Q: What are the target and the starting binder?

A: The target is a nuclear transport factor 2 family protein from Pseudonocardia, possibly just one domain of it: MTDEPIRTFLDALHSGDPERMQAVLADDVVLNSPILDDPIIGSGPATAVLGLLSSIIDDLTFGEVLTGEVHVAVHLTGTVDAHPIEAVDHLEFDPAGRVRTMTVLARPLAAVVALQNRLAPTLGAPALALVPEGAGGAGASA

The starting design is a minibinder of 84 residues: SREEVSAFAKFLEKVRSGGFSSEEQMELLSEKLEKLRAQRAEVKEELKKNGGSSDLKKRINALWAMIFVIEEWLERLEAEEAAQ

Q: Where do they meet?

A: Binder helix 3 runs past target P18, A48, G51, L52 and S55, helix 1 lies near target R118, P121 and T122, and helix 2 reaches target E19. Acidic target D58 sits between helices 1 and 3. All structures and outcomes here are computed, with no experimental confirmation.

Q: What do the replacements R2K and R40Y do?

A: This design is expected to be a stronger binder and becomes the incumbent, the best so far. In helix 1, K2 keeps the arginine's salt bridge to target D58 and rests against target R118. In helix 2, R40 had no lasting contact, whereas Y40 hydrogen-bonds to target E19. Binder K57 also gains a hydrogen bond to the target's H14 backbone. Either replacement could be responsible.

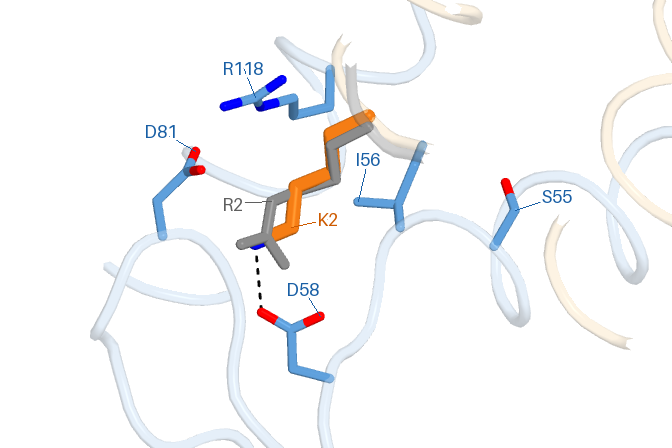
R2K beside target D58, D81 and R118, with the old side chain gray, the new one orange and target residues blue. The close-ups each come from a single predicted structure, whose polar contacts are dashed; only those that persist from model to model count as bonds in the text.

Q: And K2R, K58Y and A62V?

A: The predicted effect is negative. Arginine at position 2 pairs with target D81 instead of D58. In helix 3, V62 reaches target L52, and Y58 lies against target S55 and I56 but gives up the lysine's salt bridge to target D58 and hydrogen bond to the target's I57 backbone. Leaving that aspartate unpaired may be the cost.

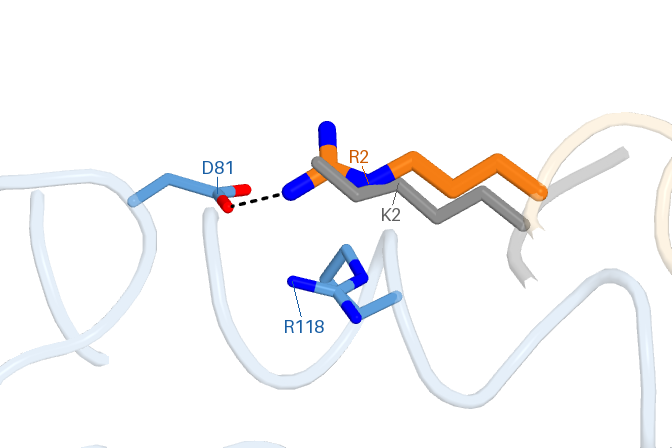
K2R near target D81 and R118, with the old binder laid onto the new pose.

Q: How about A9V with F68I?

A: It is inferior by the score. V9 in helix 1 still meets target P121. In helix 3, I68 keeps target G44 and P45 but loses A48, which the broader ring covered. Binder K2 also loses its bridge to target D58. Neither replacement can be singled out.

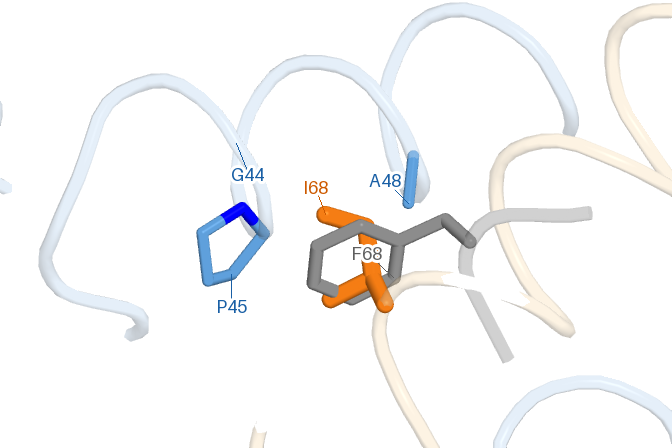
F68I beside target G44, P45 and A48.

Q: What about K57L and A62R in helix 3?

A: The design is far less likely to bind, by the model. K57 lay along target S15 and G16 and hydrogen-bonded to the H14 backbone, which a leucine side chain cannot do. R62 leans on target S55, and binder K58 loses its backbone hydrogen bond. Lost polar anchoring, added bulk or both may matter.

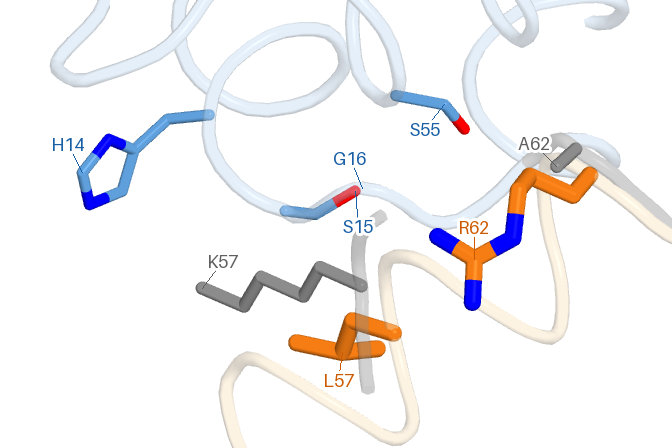
K57L and A62R with target H14, S15, G16 and S55.

Q: What does M66L do?

A: The predicted effect is neutral, so the incumbent stays. This helix 3 methionine has no lasting target contact, and leucine only grazes target L52 and T122.

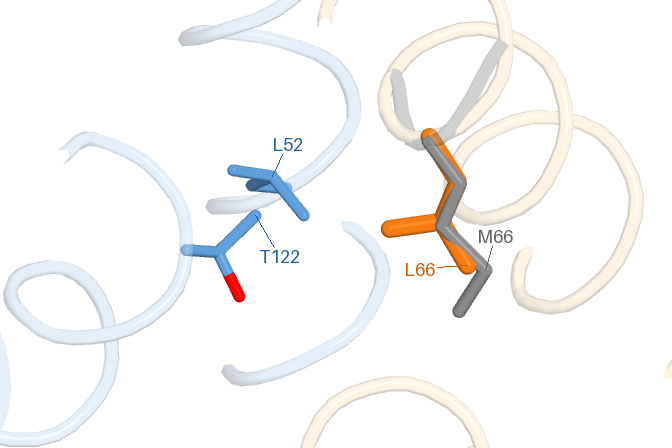
M66L near target L52 and T122.

Q: And K58F?

A: It is computed to be unfavorable. The ring lies against target L52, S55 and I56 but can form neither the salt bridge nor the backbone hydrogen bond. The pose shifts, and binder K2 loses target D58 too. Extra nonpolar contact apparently does not replace the charge pairing.

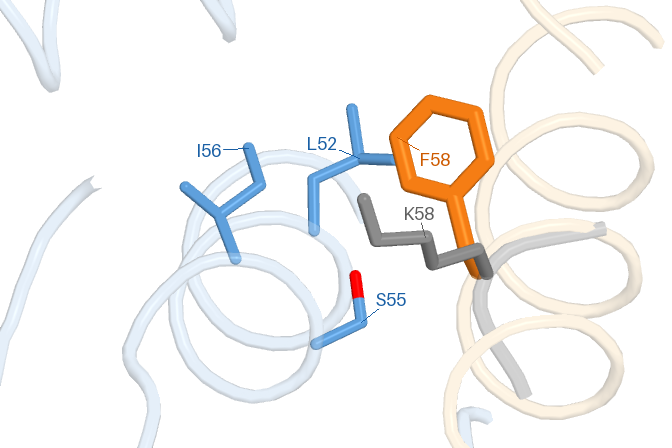
K58F with target L52, S55 and I56, the old binder laid onto the new pose.

Q: What happens with W64L?

A: The design is expected to be a much weaker binder. From helix 3, the tryptophan spans target P18, E19 and T47, while leucine reaches only P18. Binder Y40 also loses its hydrogen bond to E19. This patch probably needs a broad, flat side chain.

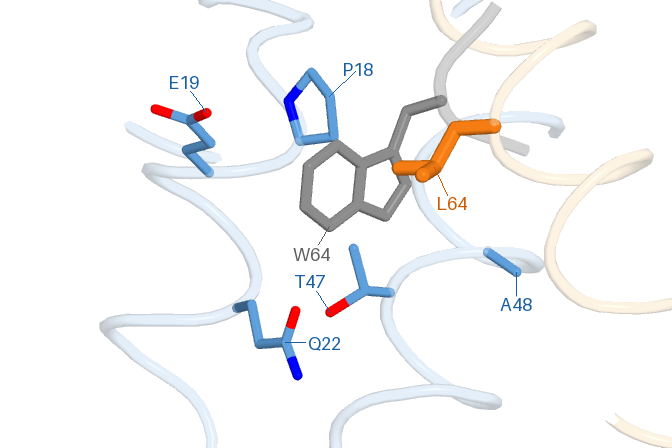
W64L facing target P18, E19, Q22, T47 and A48.

Q: How does K2L with I60G fare?

A: It is inferior by the score. L2 touches target I56 but forfeits the salt bridge to D58. In helix 3, G60 loses the isoleucine's contact with target P18, and glycine may loosen the helix. Either loss could explain the result.

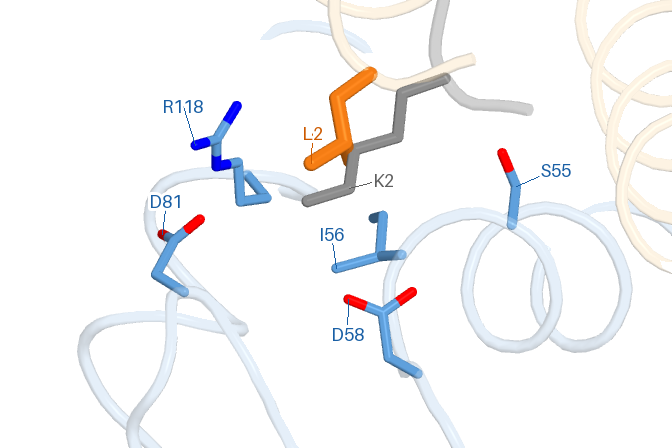
K2L near target I56, D58, D81 and R118.

Q: And Y40I?

A: The predicted effect is strongly negative. Isoleucine lacks the hydroxyl that bonded to target E19, and the model can no longer place the binder reliably, so there are no new contacts to interpret. That bond may not be the whole story, since the starting design has an interface without it.

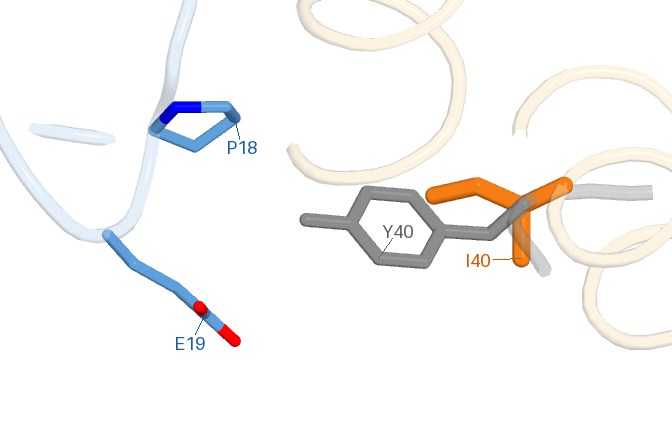
Y40I with target P18 and E19.

Q: What about K58E?

A: It is less likely to bind, by the model. Glutamate keeps target S55 and pairs with target R118, but the links to target I57 and D58 disappear, as does binder K2's bridge to D58. As with tyrosine and phenylalanine, the position seems to miss its positive charge.

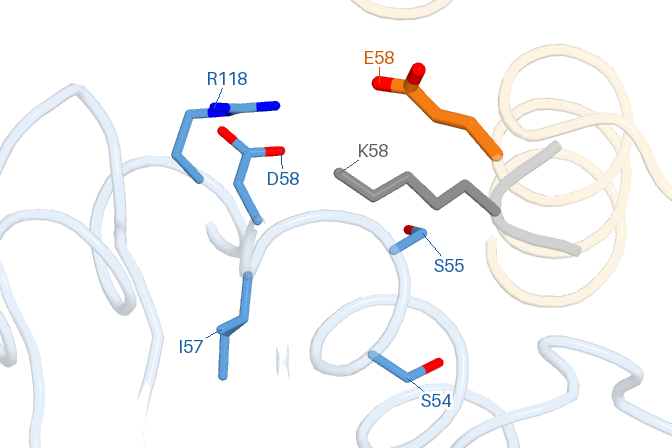
K58E among target S55, I57, D58 and R118.

Q: What does R76E do?

A: It is computed to be favorable, and this design becomes the incumbent. Neither residue at this helix 3 position holds a contact with the target, so contacts do not explain the gain.

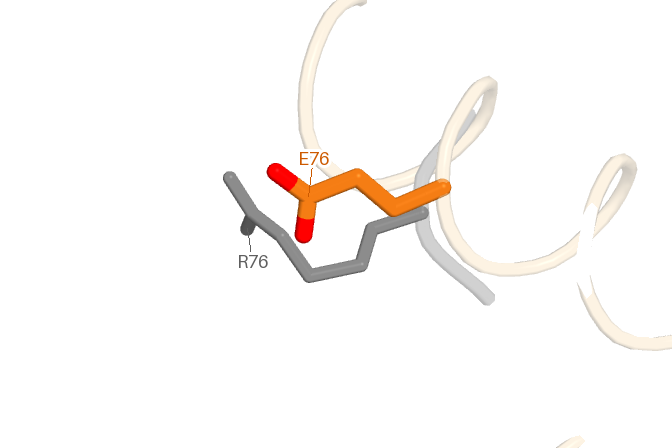
R76E, with no target residue close enough to be drawn.

Q: And N61K, W64F and A65G, all in helix 3?

A: The design is expected to be a stronger binder, and all three carry forward in the new incumbent. N61 hydrogen-bonded to the target's G16 backbone; K61 lies along G16 and G51 and bonds to target S54 instead. F64 drops target Q22 and G44 but still covers P18, T47 and A48. G65 only brushes target A48 and L52, where alanine rested.

Binder K58 loses its backbone hydrogen bond, while in helix 1 binder V5 gains target I56, and binder E13 and R16 engage target P121. Smaller side chains may let the helices settle differently, but no single replacement can be credited.

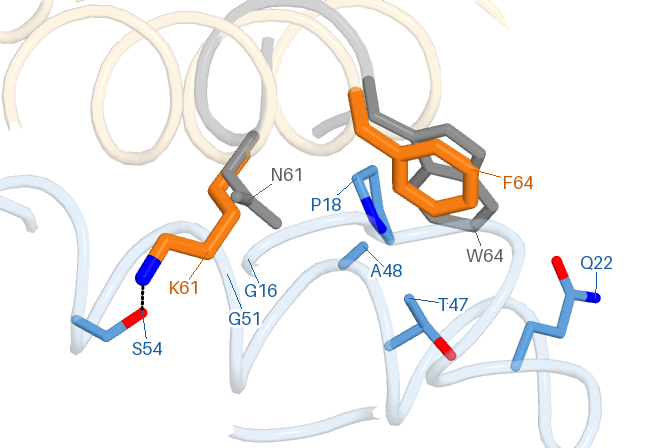
W64F and N61K with target G16, P18, T47, A48, G51 and S54.

Q: What about V5I with K32E?

A: It is level with the incumbent by the score. In helix 1, I5 exchanges target I56 for L119, one hydrophobic partner for another. Position 32 in helix 2 stays off the target with either charge.

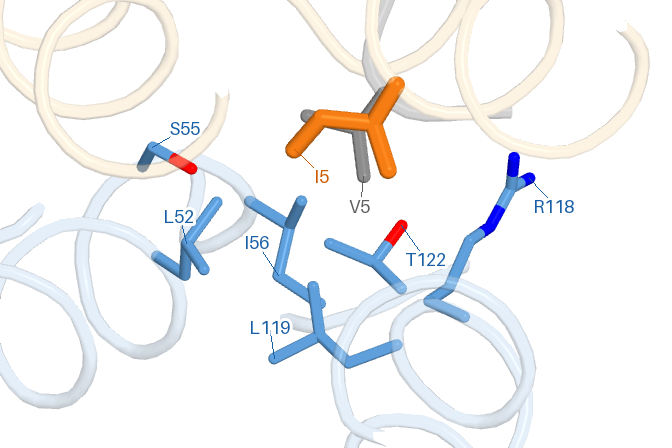
V5I near target I56, L119 and T122.

Q: And V5I with F68H?

A: The predicted effect is negligible. I5 again moves to target L119. H68 loses target G44 but keeps P45 and A48, suggesting that another flat ring can serve.

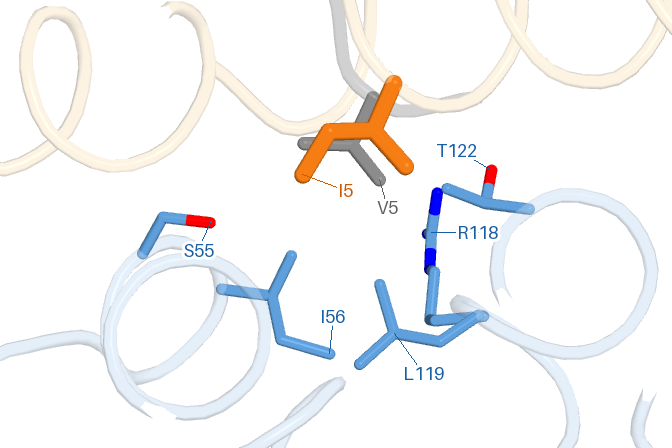
V5I beside target I56, R118 and L119.

Q: How about I60V with F68H?

A: It is about as likely to bind, by the model. The shorter V60 still reaches target P18, and H68 again covers P45 and A48.

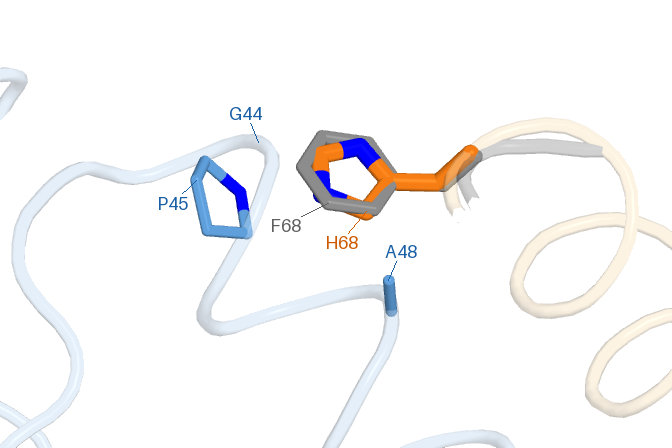
F68H beside target G44, P45 and A48.

Q: And V5I, N50D and F68H together?

A: The combination is computed to be neutral. I5 and H68 behave as before, and position 50 in helix 2 stays clear of the target. Binder L12 loses target T122 at no evident cost.

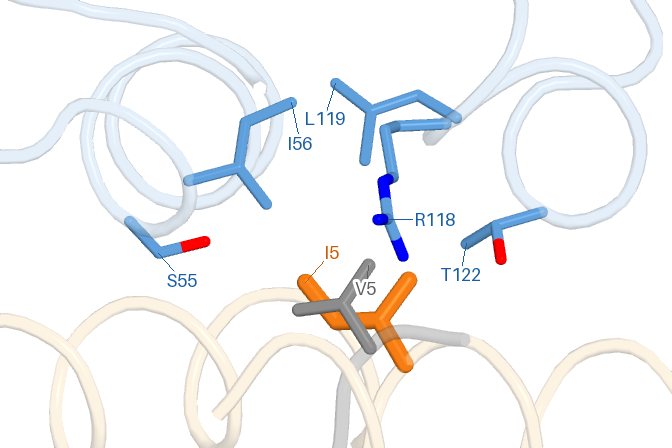
V5I with target I56, L119 and T122.

Q: What does M66L do on this incumbent?

A: It is expected to bind about equally well. Leucine settles against target L52, which methionine only skimmed, but binder L12 and E13 lose target T122 and P121. These changes may cancel.

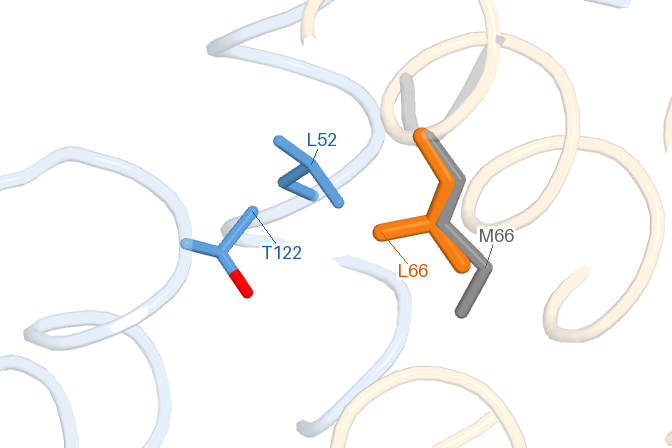
M66L beside target L52 and T122.

Q: Which design is best overall?

A: The incumbent, carrying R2K, R40Y, N61K, W64F, A65G and R76E. It is far superior to the start by the score, with a confidently predicted interface: SKEEVSAFAKFLEKVRSGGFSSEEQMELLSEKLEKLRAQYAEVKEELKKNGGSSDLKKRIKALFGMIFVIEEWLEELEAEEAAQ

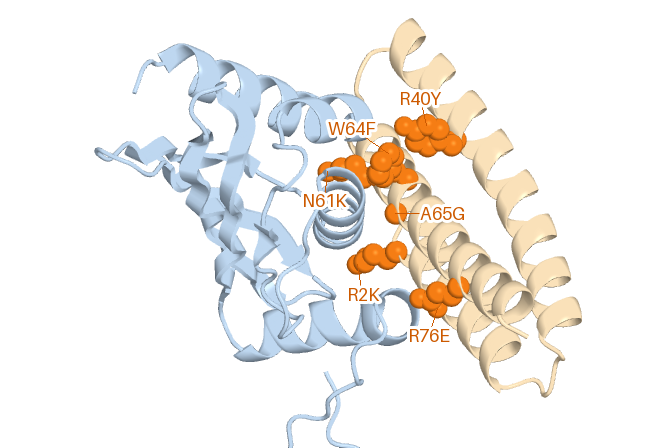
The final complex, with the target pale blue, the binder pale orange and side chains that differ from the start as orange spheres.

Q: What does this target want from a binder?

A: The predictions favor an aromatic ring at binder position 64, over target P18, T47 and A48, supported by a branched nonpolar residue at 60 and a flat ring at 68. Around these they favor polar anchors: tyrosine at 40 for target E19, and lysines at 2 and 58 for target D58. The best design also has binder K44 pairing with target D17 and E19, binder K57 and K61 bonding to target H14 and S54, and helix 1 covering target I56, P121 and T122.

They disfavor aliphatic replacements at 40 or 64 and aromatic or acidic ones at 58. Leucine at 2 or 57, glycine at 60, larger residues at 62, and V9 with I68 also look risky, though that evidence comes only from combined replacements.